Recognition of a loop surface on a Bacteroidales carbohydrate-binding domain-containing protein

An asparagine, offering both its side chain and its backbone to a partner, lay among the loops that formed the site on this target, a carbohydrate-binding domain-containing protein from Bacteroidales. Acidic residues and a few nonpolar side chains lay nearby. The binder was a helical miniprotein of 91 residues. All structures and changes in binding were computed, and none was measured in a laboratory.

Target sequence: MEIRKIAGIAPDDRAAVDEAFAGIEPLPVACCNWPAEFPYAPEVSFRMFHTGDWLMLRFDVAERYTAALVTEDNGEVWTDSCAEFFIAPDTGMYYNFETTCIGRMLLGARKSRTEAEHASPEVLAGVKRYTTLPCGEPFAEREGDNRWSLTLAIPPQALFRHALTDWSGLKARMNLYKCGDNLSHPHFLSWRPIRTEKPDFHRPEFFGEVTFEK

Starting binder: GSRKLSPEERKEMLLEFAMVYAKFRQVLAQKKRKEPSAEEKVEQVKRELERLKKRFGGNDVFDKIYAAAKRWVETGKGSEELHRVLKEAEQ

Predicted structure:
């Protein structure tokens, strides 16, 4: 898959960002890989482009149960309504950006689920996060027709164990996920299929190949 | 009771109990699946309840919710009572 370059858009120019995303076909985060135990599959899609200086990623979520109890970056974000982006810029490491519906983010540089280094507050602050929900206001699980959108602007420096300065021309592998381990209906959705016995998102062998347009 | 909580402290207390509720619901599901770590997670939830008691104990609303939460965590029964008490306290 090629990630289109759309130059000259600042992440804070919300109208320009919205217009750029409107021209991009959404891709489903819809692989329900463990249906016997986790059959619930909320409606999730993503759109992605880059400006060279920023990887622009938007998740759109429609789900019956939404929760946001995590109050700190690098907290247990997967227990809330959480959208996830995993990227491997090479075969040695991958990064996980796990972000709750109110913008709390865990960011790690990893060789595996257990061999990890989490980003400093300074690196985390470099990732711009925009949500349609009231940012930073936690809430207990809500049942209903819950719809939210999360936009991330990710600088190349967020890959803090690599010397990346521009997204242009990068060849990488990635996957995108939706979860909510402590919601009343836990679920595990992915963009690319995962073939494991139990839920496990930390599988770079199942990532899809992407190229960032020059 | 005798101890007052600010509106901010009350909101924080209720969110902490919502977290305990959500976490223990998952621990019970893990026990039904016979996951090896489930008993350790039960003990983690018990420790969290005691941490909340040290922090908020002596407030009437807290003590009511705590009693329901402790019963559920210790016996595996009474989740409906805890859920009801939490909803009443959010009003």
């Amino acid at each position: 898959m090629e990630i289109r370059k759309i130059a000259g858009i600042a992440p804070d120019d919300r109208a320009a960002v919205d217009e750029a995303f409107a021209g991009i076909e959404p891709l489903p985060v819809a692989c329900c890989n463990w249906p016997a135990e986790f059959p619930y599959a909320p409606e999730v899609s993503f759109r992605m482009f880059h400006t060279g200086d920023w990887l622009m990623l938007r998740f759109d979520v429609a789900e019956r149960y939404t929760a946001a109890l995590v109050t700190e970056d690098n907290g247990e974000v997967w227990t809330d309504s959480c959208a996830e982006f995993f990227i491997a810029p090479d075969t040695g490491m991958y990064y996980n950006f796990e972000t709750t519906c109110i913008g709390r983010m865990l960011l790690g540089a990893r060789k595996s689920r257990t061999e990890a280094e989490h980003a400093s507050p300074e690196v985390l602050a470099g990732v711009k996060r925009y949500t349609t929900l009231p940012c930073g206001e936690p809430f207990a699980e809500r049942e209903g027709d819950n719809r939210w959108s999360l936009t991330l602007a990710i600088p190349p420096q967020a890959l803090f164990r690599h010397a990346l300065t521009d997204w242009s021309g990068l060849k990488a592998r990635m996957n995108l996920y939706k979860c909510g381990d402590n919601l009343s209906h836990p679920h595990f959705l992915s963009w690319r299929p995962i073939r494991t016995e139990k839920p496990d998102f930390h599988r770079p062998e199942f990532f899809g190949e992407v190229t960032f347009e020059k | 009771g005798s101890r007052k909580l600010s509106p901010e402290e009350r909101k924080e207390m209720l969110l902490e109990f919502a977290m305990v509720y959500a976490k223990f619901r998952q621990v019970l599901a893990q026990k039904k699946r016979k996951e090896p770590s489930a008993e350790e997670k039960v003990e983690q939830v018990k420790r969290e309840l005691e941490r909340l008691k040290k922090r908020f104990g002596g407030n009437d609303v807290f003590d009511k919710i705590y009693a329901a939460a402790k019963r559920w965590v210790e016996t595996g029964k009474g989740s409906e009572e805890l859920h009801r008490v939490l909803k009443e306290a959010e009003q």

The binder met the target through its first helix. Binder L15 rested on target P138 and F139, binder A18 and M19 on target L69, and binder A22 and Q26 on target N182. Binder K11, R25 and R33 formed salt bridges with target E137, E141 and E37, respectively. Each step mutated the template, meaning the best binder so far, and was judged against it.

The first step, M19R, replaced a methionine that lay against target L69. The variant was assessed, and the predicted effect was strongly beneficial. R19 kept that packing and added a hydrogen bond to the L69 backbone. Arginine probably suited the position because its long stem could cover the leucine while its tip donated the bond. This variant became the template.

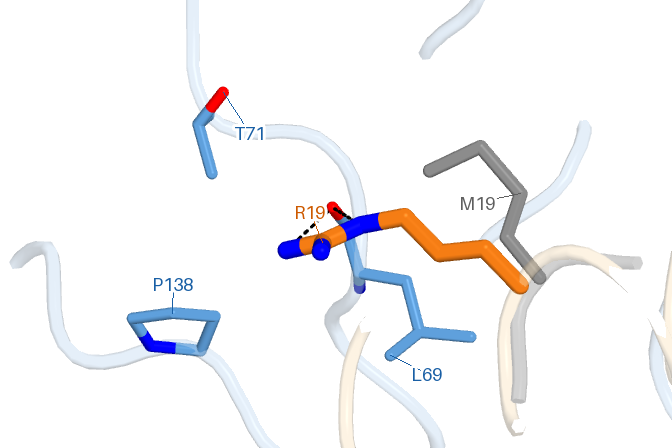
M19R near target L69, T71 and P138, with the old side chain in gray, the new one in orange and target residues in blue. Throughout, dashed lines are the polar contacts of just the one model drawn; the text counts only contacts that most of the models share.

A29R lengthened an alanine that had no stable contact with the target. Binding was evaluated, and the mutation was predicted to help. R29 hydrogen-bonded to the backbone of target L183 and S184 and leaned on P186, apparently reaching a loop that a methyl group could not. It was carried forward.

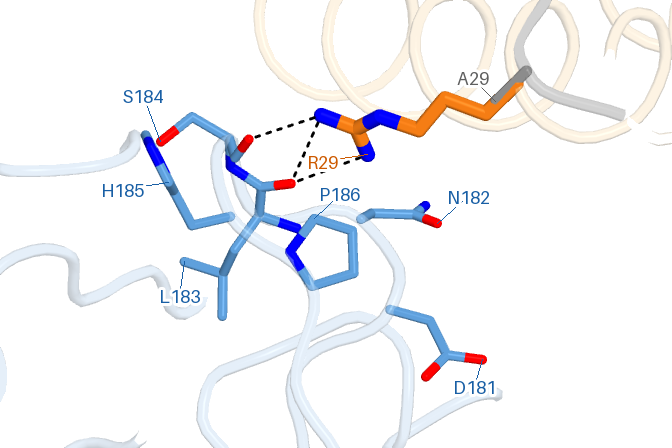
A29R beside the target stretch from D181 to P186.

A22L enlarged an alanine that now only grazed target L69 and N182. Predicted affinity fell far below that of the template, and the mutation was dropped. No reliable bound arrangement emerged, so contacts could not explain the loss, although leucine may have been too bulky for the gap.

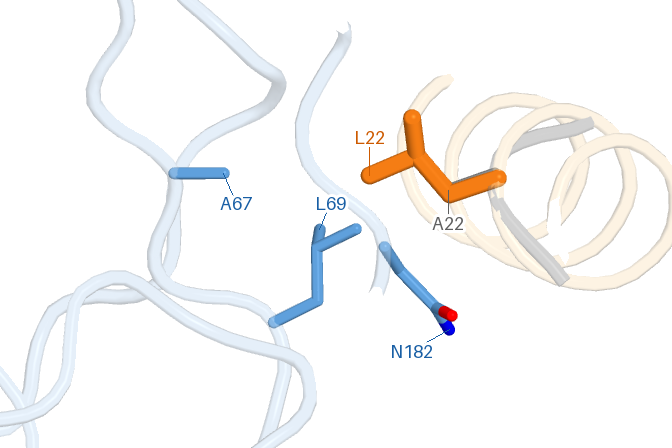
A22L with target A67, L69 and N182.

The next step paired E16G with Q26S. Binder E16 had no lasting target contact, whereas Q26 touched target D181 and N182 and hydrogen-bonded to the D181 backbone. The computed verdict was beneficial. G16 remained out of contact, and S26 both touched and hydrogen-bonded to N182. Binder R29 also shifted one backbone bond from target S184 to D181. The smaller serine may have made room for that arginine, but neither mutation was tested alone. Both entered the template.

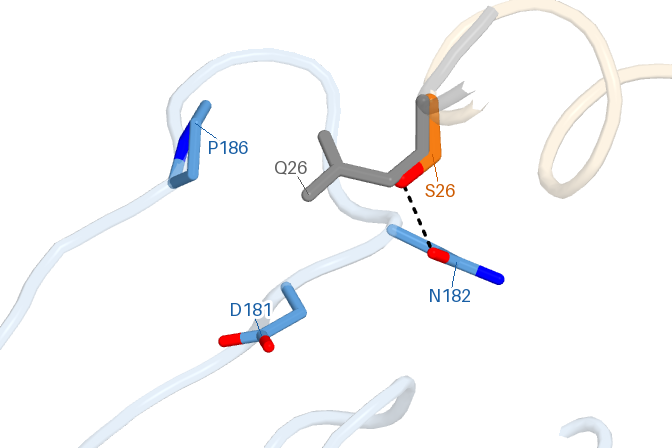
Q26S with target D181, N182 and P186.

R25I removed an arginine that formed a salt bridge with target E141, hydrogen-bonded to the N182 backbone and lay against S184. When binding was modelled, the mutation hurt it severely. I25 held no steady contact, presumably because a short hydrocarbon offered neither charge nor a hydrogen-bond donor. The template kept R25.

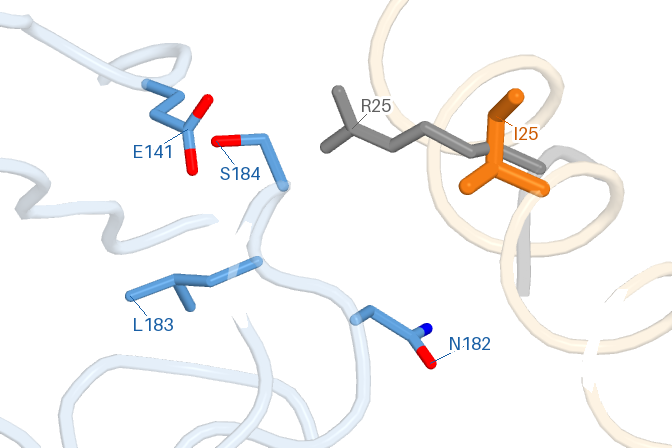
R25I with target E141, N182, L183 and S184.

K23H and R25L together changed a lysine that brushed target N182 and the arginine that paired with target E141. The variant's expected affinity decreased sharply, and it was set aside. H23 still brushed N182, while L25 lost the arginine's contacts. That loss was the likelier cause, though a contribution from H23 could not be excluded.

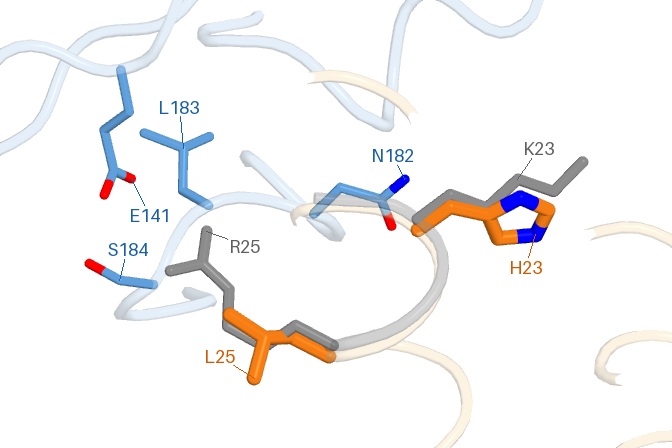
R25L and K23H with target E141, N182, L183 and S184.

R25Y put an aromatic ring where arginine had joined target E141, N182 and S184. The prediction was strongly detrimental, and the template stood. Tyrosine found no stable partner, suggesting that size and a hydroxyl could not replace a flexible, positively charged side chain.

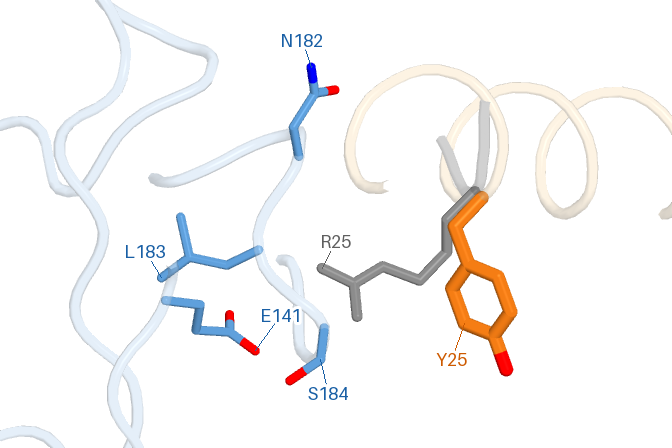
R25Y with target E141, N182, L183 and S184.

S26G removed the side chain that touched and hydrogen-bonded to target N182. The mutation was predicted to hurt binding and was not kept. G26 scarcely reached N182, although binder R29 regained its bond to the target S184 backbone. Lost packing and glycine's weak preference for helices were both plausible causes.

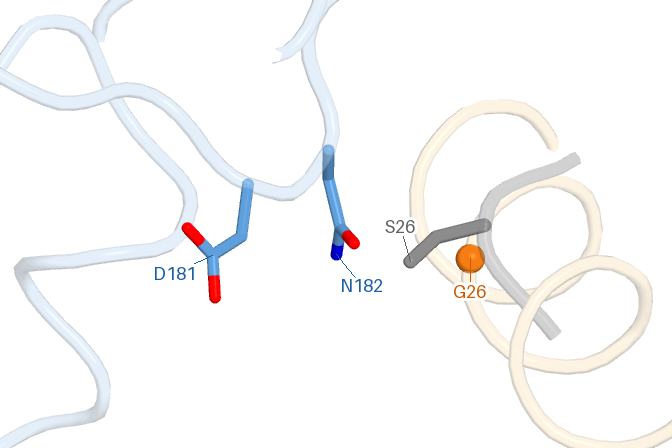
S26G with target D181 and N182.

A18F enlarged an alanine that by then rested on target A140. Computed affinity roughly matched that of the template, which was retained. F18 touched target L69 as well as A140, so there seemed to be room for a ring but little net reward for the extra packing.

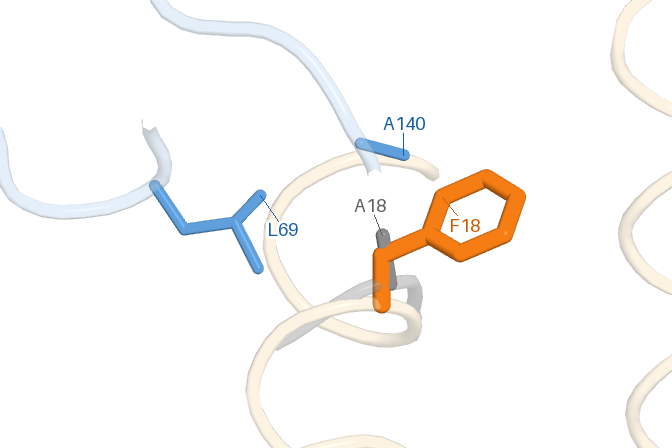
A18F with target L69 and A140.

R71K altered a residue of the binder's third helix that had no regular target contact. The predicted effect was inconsequential. K71 also stayed clear of the target, and a swap that preserved charge so far from the site probably disturbed little. R71 was kept.

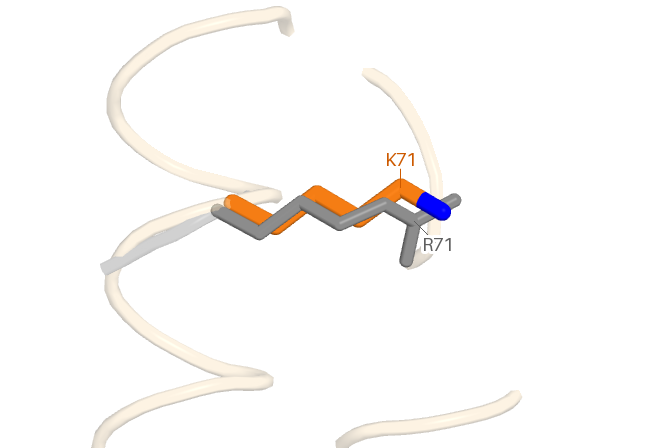
R71K, with no target residue close enough to be drawn.

K23I replaced the lysine that lightly touched target N182. Binding was predicted to suffer, and the template was unchanged. I23 made the same glancing contact, but binder S26 no longer packed against N182. The branched side chain may have acted indirectly, by disturbing the neighboring turn of helix.

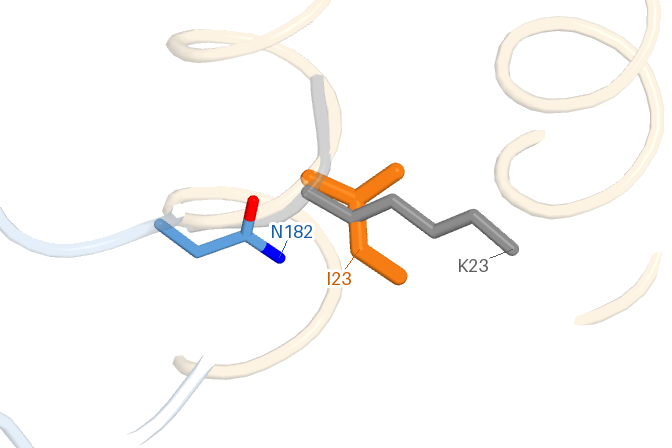
K23I with target N182.

R25H substituted histidine for the arginine that bridged target E141 and the N182 backbone. Modelled affinity decreased relative to the template, so arginine stayed. H25, shorter and usually uncharged, made no persistent contact. The contacts did not explain why it cost less than isoleucine or tyrosine.

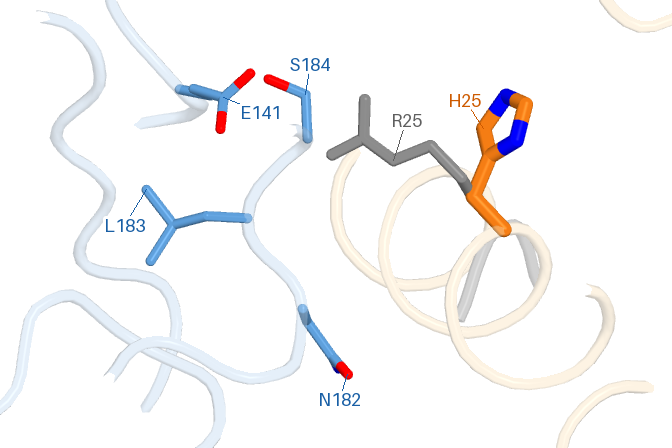
R25H with target E141, N182, L183 and S184.

S26A took away the hydroxyl of the serine that hydrogen-bonded to target N182. The computed verdict was neutral, and the template kept serine. A26 lost the bond but still lay against N182. Set beside the glycine result, this suggested that a small side chain mattered more than the hydrogen bond.

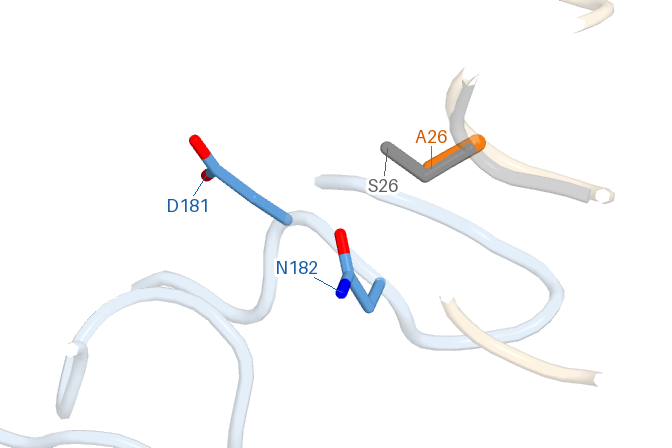
S26A with target D181 and N182.

L15P and R19L changed the leucine that covered target P138 and F139 and the arginine that engaged target L69. The pair was predicted to hurt binding greatly and was discarded. The binder could not be placed on the target with confidence. Proline may have distorted the helix, and leucine could not supply the arginine's hydrogen bond, but the two effects were not separated.

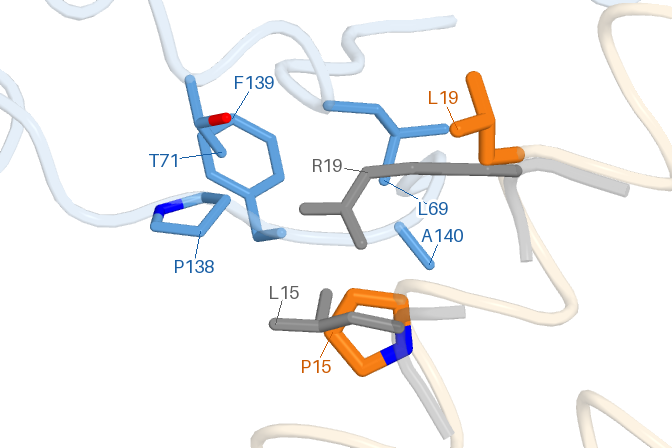
L15P and R19L with target L69, T71, P138, F139 and A140.

R19Q and R25K replaced two arginines, one bonded to the backbone of target L69 and the other to target E141 and N182. Predicted affinity was lower than the template's, and neither mutation was kept. Q19 touched L69 without the backbone bond, and K25 made only a hydrogen bond to target S184. Positive charge alone thus seemed insufficient to preserve the salt bridge, although either mutation could have caused the decline.

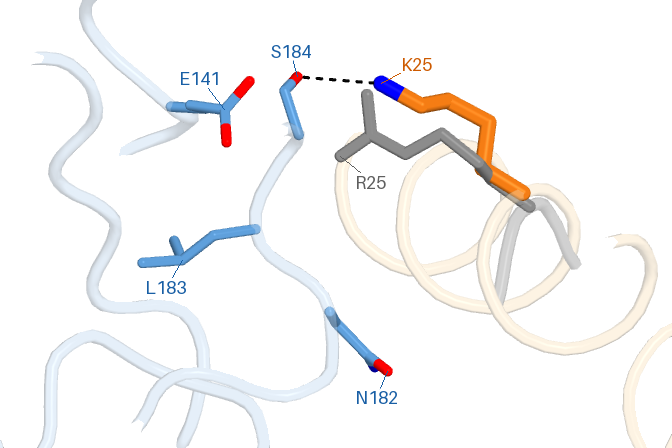
R25K with target E141, N182, L183 and S184.

R25I was then combined with S26L, changing the partner of target E141 and the serine beside target N182. The modelled effect was strongly detrimental, and the template remained. No dependable complex was obtained. Because R25I alone had already been very costly, the result said little about leucine at position 26.

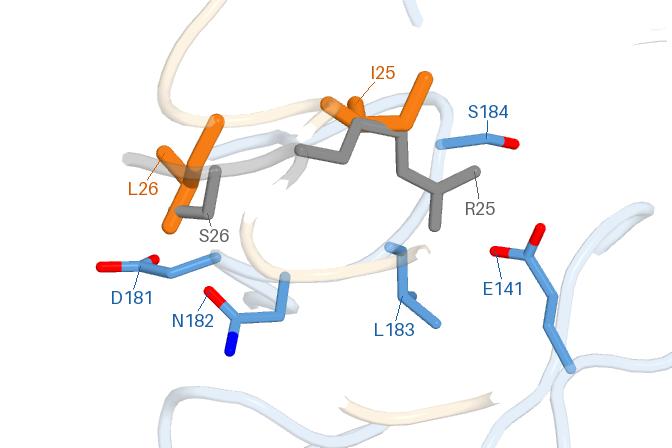
R25I and S26L with target E141 and the stretch from D181 to S184.

R29M replaced the arginine that hydrogen-bonded to the backbone of target D181 and L183 and rested on P186. Binding was evaluated as weaker in the prediction, and the mutation was not adopted. M29 lay against target S184 and P186 but made neither bond, which implied that reaching this loop was not enough without a donor group.

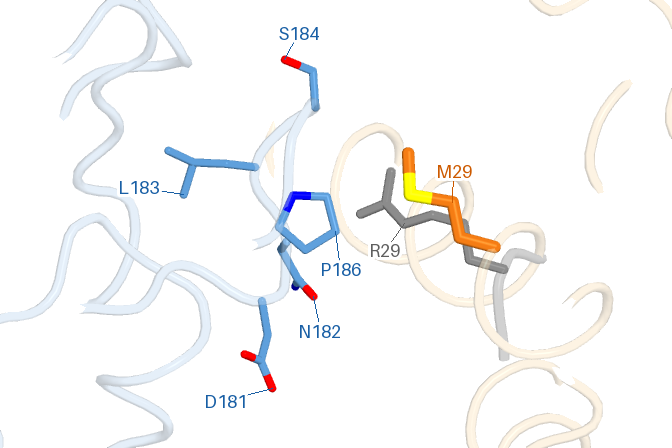
R29M with target D181, N182, L183, S184 and P186.

The best design carried E16G, M19R, Q26S and A29R. It was predicted to bind far better than the starting binder, and its interface was modelled with confidence.

Final binder: GSRKLSPEERKEMLLGFARVYAKFRSVLRQKKRKEPSAEEKVEQVKRELERLKKRFGGNDVFDKIYAAAKRWVETGKGSEELHRVLKEAEQ

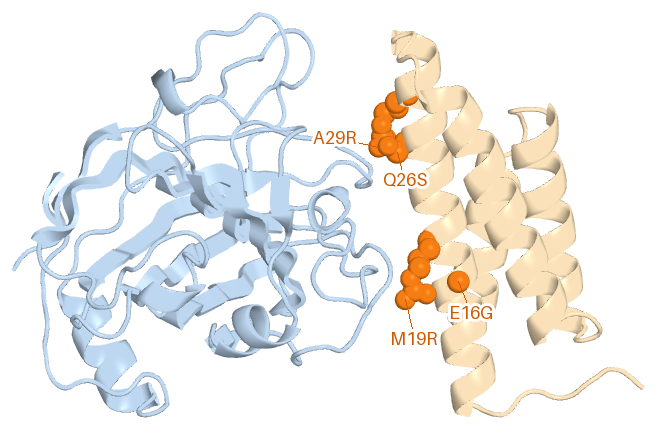
The whole final complex, with the target in pale blue, the binder in pale orange and the side chains that differ from the start as orange spheres.

Overall, the predictions favored a helix that presented arginines to the target's loops, where backbone groups served as partners alongside acidic side chains. Binder R25 linked target E141 to the N182 backbone, and every variant lacking it fared worse. Binder R19 engaged the backbone of target L69, and binder R29 that of target D181 and L183. Binder L15 on target P138 and F139, and binder R33 opposite target E37, flanked these contacts, though neither was varied alone.

Between the arginines, the predictions favored small residues, with alanine at binder position 22 and serine or alanine at 26, while position 18 accepted alanine or phenylalanine. They argued against leucine at 22, isoleucine at 23, glycine at 26 and methionine at 29, and against combining proline at 15 with leucine at 19.